Lys73 is the target residue to look at first. It is a positive charge near the end of a mostly nonpolar helical stretch, and the starting nanobody meets it with both an aromatic ring (Trp47) and an acid (Asp58). The target is a bacterial protein annotated as a polymerase nucleotidyl transferase domain, and the sequence here may be one domain of it.

All the structures and binding outcomes below are computed predictions; none of them has been measured.

Target sequence: MNTKLKSLLEELKAGLQSRHGSRLHGVYLYGSYARDEESRDSDVDVLIVLDAIPSYAAEVDRTGALIAALSLKYSVSISRVFVSQRDWTQGQSPFLLNAREEAIAA

Starting nanobody: QVQLQESGGGLVQPGGSLRLSCAASGSIASIYATGWYRQPPGKQREWVATIDKDGITDYADSVKGRFAISRDNAKNTVYLQMNDLKPEDTAVYYCNAYTEYDQSWGQGTQVTVSS

Co-folded model of the target and the binder:
Amino acid sequence: MNTKLKSLLEELKAGLQSRHGSRLHGVYLYGSYARDEESRDSDVDVLIVLDAIPSYAAEVDRTGALIAALSLKYSVSISRVFVSQRDWTQGQSPFLLNAREEAIAA
Amino acid sequence: QVQLQESGGGLVQPGGSLRLSCAASGSIASIYATGWYRQPPGKQREWVATIDKDGITDYADSVKGRFAISRDNAKNTVYLQMNDLKPEDTAVYYCNAYTEYDQSWGQGTQVTVSS
Repeated sequence: MNTKLKSLLEELKAGLQSRHGSRLHGVYLYGSYARDEESRDSDVDVLIVLDAIPSYAAEVDRTGALIAALSLKYSVSISRVFVSQRDWTQGQSPFLLNAREEAIAA
Repeated sequence: QVQLQESGGGLVQPGGSLRLSCAASGSIASIYATGWYRQPPGKQREWVATIDKDGITDYADSVKGRFAISRDNAKNTVYLQMNDLKPEDTAVYYCNAYTEYDQSWGQGTQVTVSS
């Protein structure tokens, strides 16, 4: 993982910690950047683990400013998904199986 | 759809100041963050500063302490106050608005720092 990406993920994690506090259980890089297969147009795919997600749309709104600011700062497109701690540890969907296999802790 | 129009560029001596404006219109409620970029002659466009919808600001190291980004919500305008200008600050300055769906760019405004 290059220095620019490490700095991005550190700032993202810090911003999420400030917003979610004890609800935040993890921040993970996945997708092409985690596999070292990214192209110039690849999104930085980030998976955010929270204790629970009563409203997915609320979490999108809560993080929108942070994601936008970092996307501008680092000249990348950040794609984020939210997953509950239960789903992250126990979920069996194809997405979660693949994400857990390739994910890199931020 | 967000439209952006920059203004305030010009010729200034080293050590001088300019204030750039980025006026937004259209679907402005959808903006999560607004930023300034610059493209020096013969170089790639580089990030300068960002202000998000919560008012949190950040700056490139090369301008920190000299530039200040701010927002006037009544005028839907983001400003970049540039102080202690140096020849290396010479560039076309672009503003950019990031929404959940896409980005919008202004057309750019030229800043030239020369004696």

Numbering runs sequentially along each chain, so the nanobody positions are not in an antibody numbering scheme.

Around Lys73, the target offers Ala65, Ala68, Ala69 and Leu72, with Arg19 off to one side. In the starting model, the nanobody's Tyr32 and Ala33 (CDR1) lie against the alanines, Asp52 (CDR2) rests on Ala65, and Asp54 (CDR2) forms a salt bridge with Arg19. Asn96 and Tyr98 (CDR3) cover Leu72. Asp58 (CDR2) pairs with Lys73, although it also sits near the target's Glu11, a like charge.

Each step below is compared with the baseline, meaning the best design so far.

### Step 1: Asp58 to Trp, Asn96 to Tyr

With Asp58 to Trp and Asn96 to Tyr made together, predicted binding is sharply reduced, so the baseline stays as it was. Asp58 had its salt bridge with the target's Lys73, and Asn96 lay against Leu72. The model finds no placement for the double variant that can be trusted, so there are no new contacts to read. Trp cannot replace the lost negative charge, which is a plausible cause, but the pair doesn't show how much each substitution contributes.

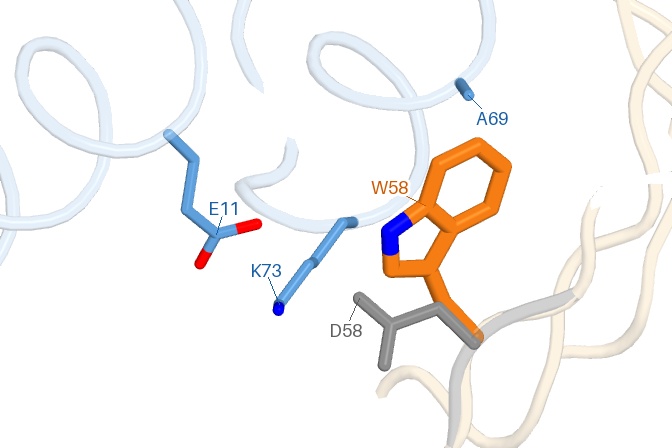
Asp58 to Trp laid onto the earlier design's pose, with the old side chain gray, the new one orange, and target residues Glu11, Ala69 and Lys73 blue. Throughout, dashed lines are the polar contacts of just the one model drawn; some don't hold up in repeat predictions, and the text doesn't count them.

### Step 2: Asp54 to Gln

The CDR2 substitution Asp54 to Gln is predicted to impair binding, and the baseline is kept. Asp54 held a salt bridge with the target's Arg19. Gln54 makes only light contact with Arg19 and Ala65. The likely reason is charge: Gln is polar but neutral, so it cannot form an ion pair with Arg19.

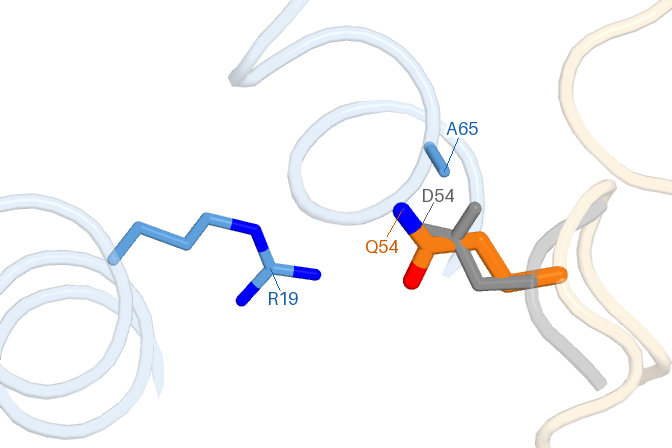
Asp54 to Gln, shown with target residues Arg19 and Ala65.

### Step 3: Asp52 to Tyr

Predicted affinity falls steeply with Asp52 to Tyr, also in CDR2, and the substitution is dropped. Asp52 rests against the target's Ala65, whereas the Tyr52 variant has no reliable modelled position. Tyr is much bulkier than Asp, so it may simply not fit where the nanobody sits so close to the helix.

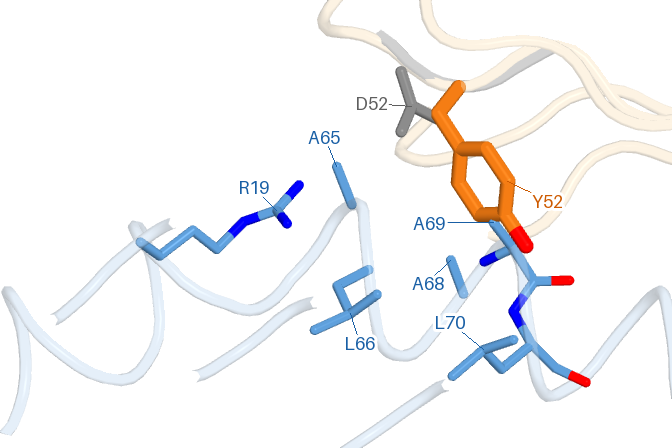
Asp52 to Tyr laid onto the earlier design's pose, with target residues Arg19, Ala65, Leu66, Ala68, Ala69 and Leu70.

### Step 4: Gln103 to Lys

Gln103 to Lys, in CDR3, is predicted to improve binding and becomes the new baseline. Gln103 only grazed the target's Leu72. Lys103 reaches more of the surface, lightly touching Ser71, Leu72, Ser75 and Val76. Its longer side chain probably accounts for the wider reach, but such light contacts don't fully explain the gain.

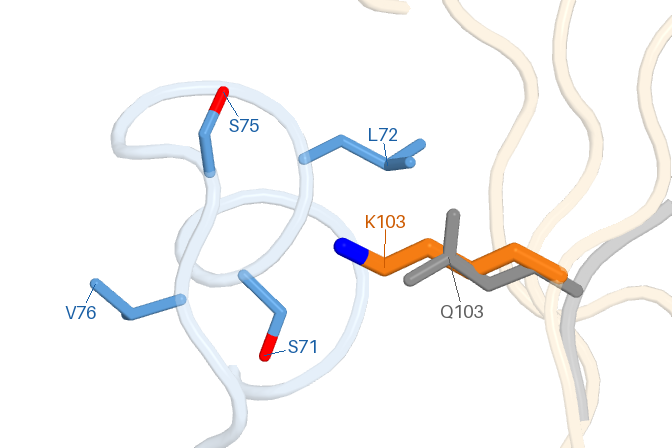
Gln103 to Lys, shown with target residues Ser71, Leu72, Ser75 and Val76.

### Step 5: Thr34 to Ile, Glu100 to Gln

Thr34 to Ile (CDR1) and Glu100 to Gln (CDR3), made together, leave predicted binding essentially unchanged, so neither is carried forward. Residue 34 makes slight contact with the target's Leu72 before and after. Glu100 had a salt bridge with Arg80, and the neutral Gln100 keeps no steady contact. Losing that ion pair may cost little, or the Ile may offset the loss; this pair can't say which.

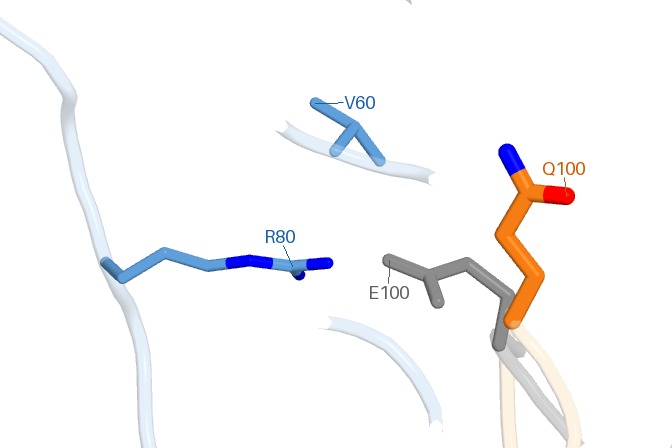
Glu100 to Gln, shown with target residues Val60 and Arg80.

### Step 6: Ala33 to Phe

Ala33 to Phe, in CDR1, is predicted to impair binding severely, and the baseline stands. Ala33 sits directly against the target's Ala68, one small side chain on another. No dependable pose emerges for Phe33. The most likely problem is size, since a large ring needs space that this close contact doesn't appear to leave.

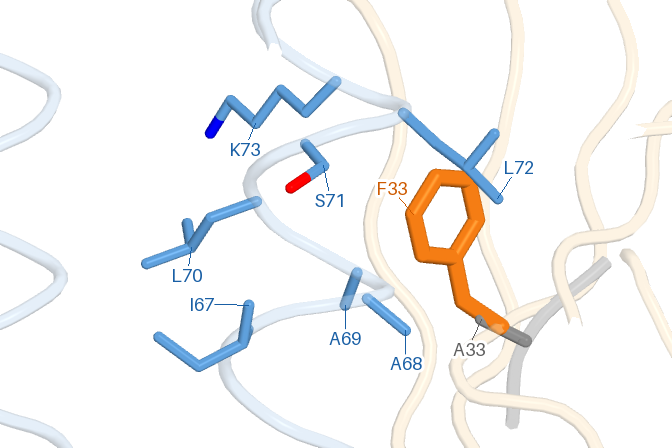
Ala33 to Phe laid onto the earlier design's pose, with target residues Ile67, Ala68, Ala69, Leu70, Ser71, Leu72 and Lys73.

### Step 7: Asp58 to Leu

Predicted binding is greatly reduced by Asp58 to Leu, this time with nothing else altered, and the substitution is rejected. Asp58 pairs with the target's Lys73 while sitting near the like-charged Glu11. Leu58 would remove both the attraction and the repulsion, yet the model no longer places the complex with confidence. The inference is that the attraction to Lys73 matters more than the relief from Glu11.

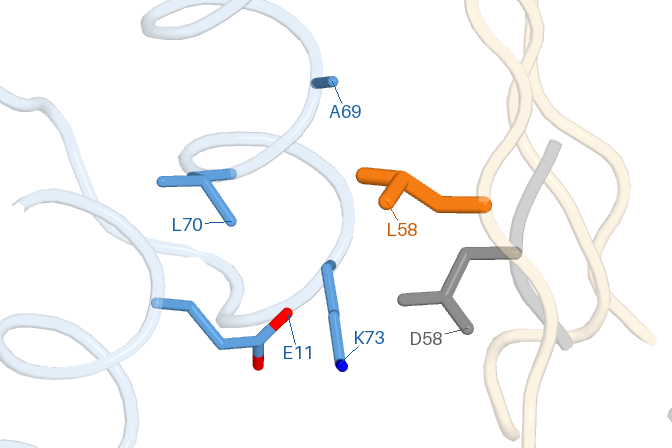
Asp58 to Leu, shown with target residues Glu11, Ala69, Leu70 and Lys73.

### Step 8: Tyr98 to Met

With Tyr98 to Met, in CDR3, predicted affinity rises, and Met98 joins the baseline. Tyr98 lay across the target's Ala68, Ser71 and Leu72; Met98 keeps Ala68 and Leu72 but gives up Ser71. Elsewhere, the nanobody's Tyr37 now hydrogen-bonds to the backbone of Lys73, the Asp54 salt bridge with Arg19 is present, and Lys53 loses its packing on Ala65. A nonpolar, flexible Met plausibly suits the alanine and leucine surface better than Tyr does.

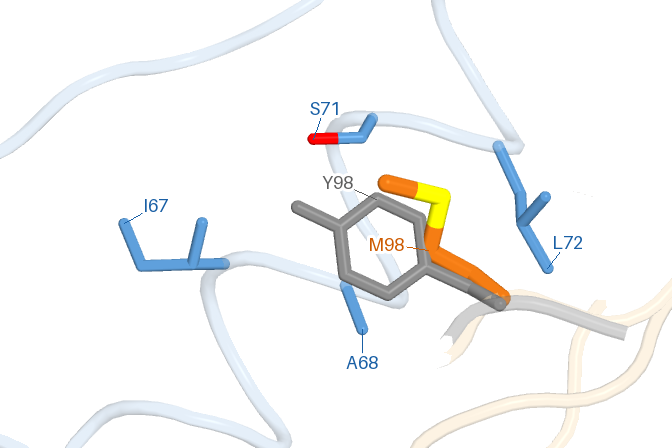
Tyr98 to Met, shown with target residues Ile67, Ala68, Ser71 and Leu72.

### Step 9: Met98 to Asp

Met98 to Asp, at the same position, makes predicted affinity drop sharply, so Met98 stays. The contacts alone would not suggest this. Asp98 still lies on the target's Ala68 and Leu72 and adds a hydrogen bond to Ser71, while Lys103 gains hydrogen bonds to Ser71 and to the backbone of Val76. Tyr32 also packs on Ala65, though Tyr37 loses its hydrogen bond to the backbone of Lys73. A probable reason is that a charged group is costly to bury against nonpolar side chains.

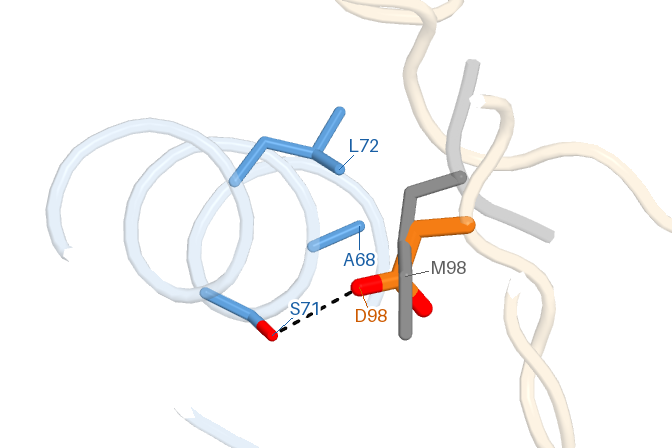
Met98 to Asp, shown with target residues Ala68, Ser71 and Leu72.

### Step 10: Asp54 to Gly, Glu100 to Asp

Asp54 to Gly and Glu100 to Asp, introduced together, are predicted to impair binding, and both are discarded. Gly54 has no side chain to pair with the target's Arg19, so that salt bridge disappears. Glu100 had only brushed Val60 and Arg80 in this baseline, and the shorter Asp100 holds no steady contact. Losing the charge at 54 fits the result of Asp54 to Gln, but the share due to position 100 is unknown.

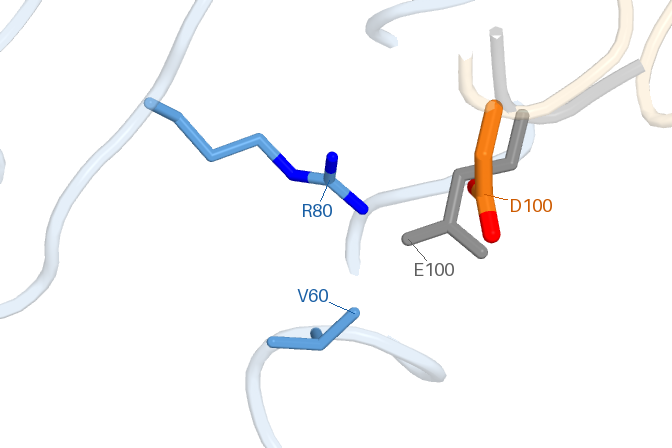
Glu100 to Asp, shown with target residues Val60 and Arg80.

### Step 11: Lys53 to Arg

Lys53 to Arg, in CDR2, leaves predicted binding about the same, and Lys53 is retained. Lys53 made faint contact with the target's Ala65. Arg53 forms a salt bridge with Asp61, and Tyr32 packs on Ala65 as well. These look like gains, yet the prediction barely moves. Perhaps the new ion pair does little more than repay the cost of pulling both charges away from water.

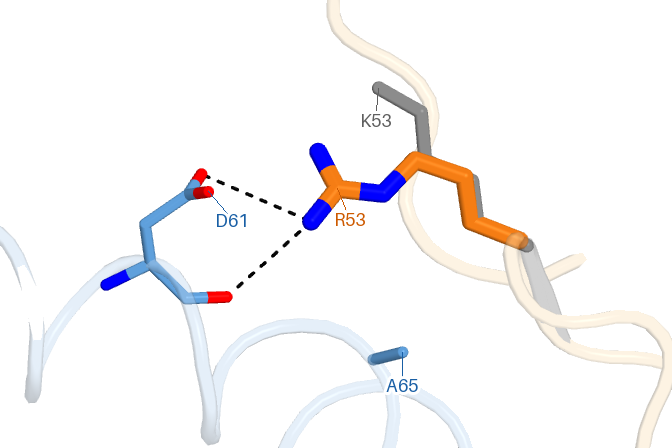
Lys53 to Arg, shown with target residues Asp61 and Ala65.

### Step 12: Tyr32 to Lys, Asn96 to Ile

Tyr32 to Lys (CDR1) and Asn96 to Ile (CDR3), made as a pair, are predicted to improve binding, and both enter the baseline. Tyr32 packed on the target's Gly64 and Ala68; Lys32 keeps only Ala68. Ile96 stays on Leu72, where Asn96 had been, and Tyr37 now packs there too. Meanwhile, Met98 loses Ala68 and Lys103 loses its packing on Leu72. Nonpolar Ile is a natural match for Leu72, but the two substitutions were not tested apart.

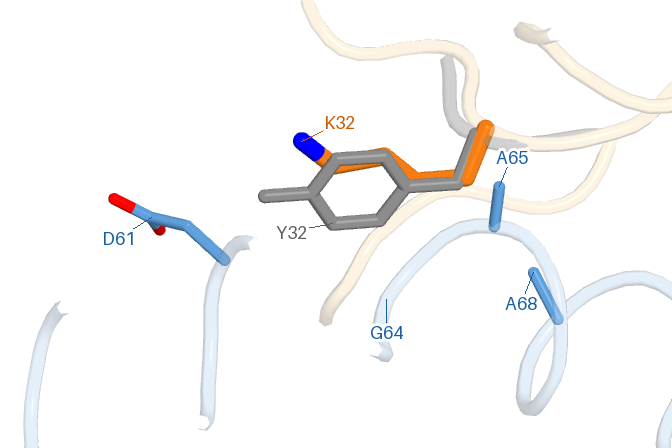
Tyr32 to Lys, shown with target residues Asp61, Gly64, Ala65 and Ala68.

### Step 13: Ala33 to Asp

Ala33 to Asp is predicted to impair binding badly, so Ala33 remains. In the baseline it packs on the target's Ala68 and Ala69, and the Asp33 variant yields no pose worth trusting. Asp is larger than Ala and carries a charge, and either feature could be unwelcome against two alanines.

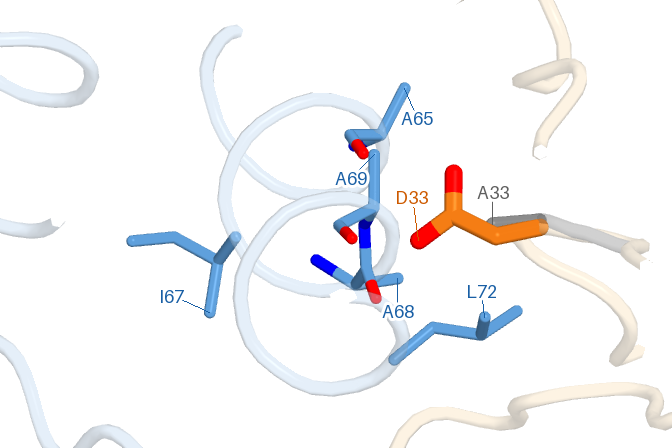
Ala33 to Asp laid onto the earlier design's pose, with target residues Ala65, Ile67, Ala68, Ala69 and Leu72.

### Step 14: Asp52 to Ile, Ile56 to Tyr

With Asp52 to Ile and Ile56 to Tyr, both in CDR2, predicted binding is heavily reduced, and neither is kept. Asp52 packed on the target's Ala65; Ile52 packs on Ala69 instead. Ile56 touched Arg19 lightly, and Tyr56 has no lasting contact. These modest shifts don't explain so large a fall, and the pair leaves open which substitution is responsible.

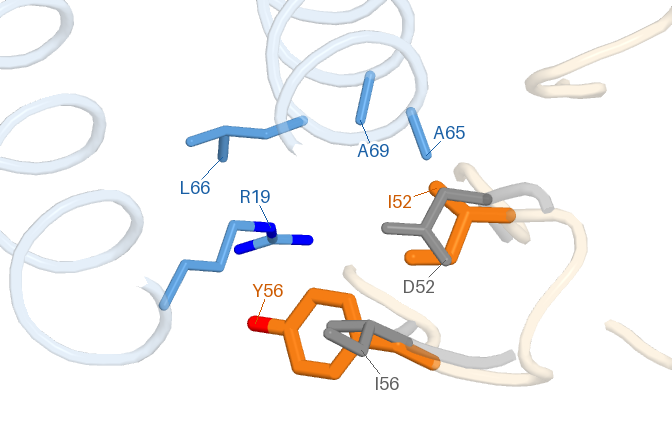
Asp52 to Ile and Ile56 to Tyr, shown with target residues Arg19, Ala65, Leu66 and Ala69.

### Step 15: Lys32 to Arg, Asp58 to Ala

Predicted affinity falls when Lys32 to Arg and Asp58 to Ala are combined, and the baseline is unchanged. Arg32 packs on the target's Gly64 and Ala68, where Lys32 had only Ala68, and Met98 regains Ala68. Ala58, however, has no steady contact and no charge for Lys73. That loss is the likelier cause, given the result of Asp58 to Leu, but Arg32 was not tested alone.

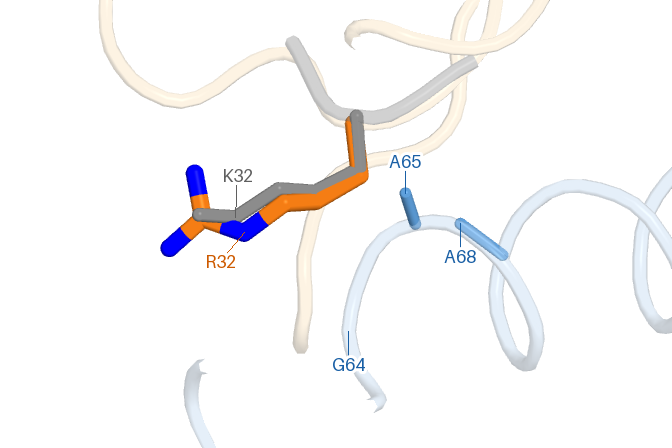
Lys32 to Arg, shown with target residues Gly64, Ala65 and Ala68.

### Step 16: Gly35 to Leu, Asp52 to Glu

Gly35 to Leu (CDR1) and Asp52 to Glu (CDR2), made together, are predicted to impair binding severely, and both are set aside. Gly35 lightly touched the target's Leu72, and Asp52 packed on Ala65. The double variant has no trustworthy pose. Both new side chains are larger, so crowding is a reasonable guess, though the blame can't be divided between them.

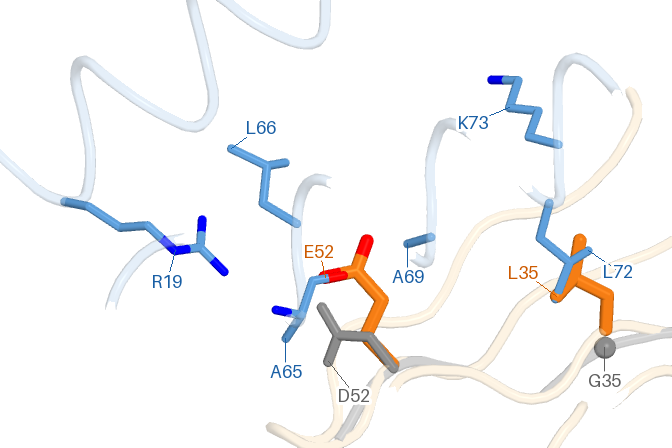
Asp52 to Glu and Gly35 to Leu laid onto the earlier design's pose, with target residues Arg19, Ala65, Leu66, Ala69, Leu72 and Lys73.

### The best design and what this target wants

The best design overall is the baseline from Step 12, carrying Tyr32 to Lys, Asn96 to Ile, Tyr98 to Met and Gln103 to Lys. Its predicted binding is far better than the starting nanobody's, and its modelled interface is confident.

Final nanobody: QVQLQESGGGLVQPGGSLRLSCAASGSIASIKATGWYRQPPGKQREWVATIDKDGITDYADSVKGRFAISRDNAKNTVYLQMNDLKPEDTAVYYCIAMTEYDKSWGQGTQVTVSS

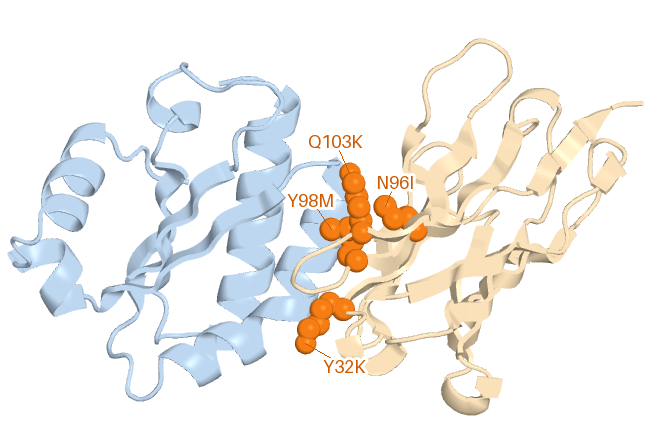
The whole final complex, with the target pale blue, the binder pale orange, and the side chains that differ from the start as orange spheres.

The predictions favor an acid at each of two CDR2 positions. Asp58 answers the target's Lys73: Leu there is strongly unfavorable by itself, and Trp and Ala both appear in losing pairs. Asp54 answers Arg19: Gln is worse alone, and Gly is worse in a pair.

Where the nanobody meets the target's alanines, the predictions favor keeping what is already small. Ala33 tolerates neither Phe nor Asp. Asp52, against Ala65, does badly as Tyr, and the Ile and Glu versions also fail, though each came with a second substitution.

Over Leu72, nonpolar CDR3 side chains look best. Met98 is preferred to Tyr and strongly preferred to Asp, even though Asp gains a hydrogen bond. Ile96 fits the same pattern, but its benefit was only seen alongside Lys32. Lys103 helps at the edge for reasons the contacts only partly show.

Other positions are less settled. Lys and Arg are about equal at 53, despite Arg's extra salt bridge. Glu100 pairs with Arg80 in the final model, but its value was never isolated. Tyr37, Trp47 and Thr50 contact the target throughout the final interface and were never varied, so their importance remains untested.

For a new binder to this site, the predictions favor matching Lys73 and Arg19 with acids, covering Leu72 with flexible nonpolar groups, and staying slim over the alanines. They warn against bulk at positions 33 and 52, and against placing a negative charge at 98 just to gain a hydrogen bond.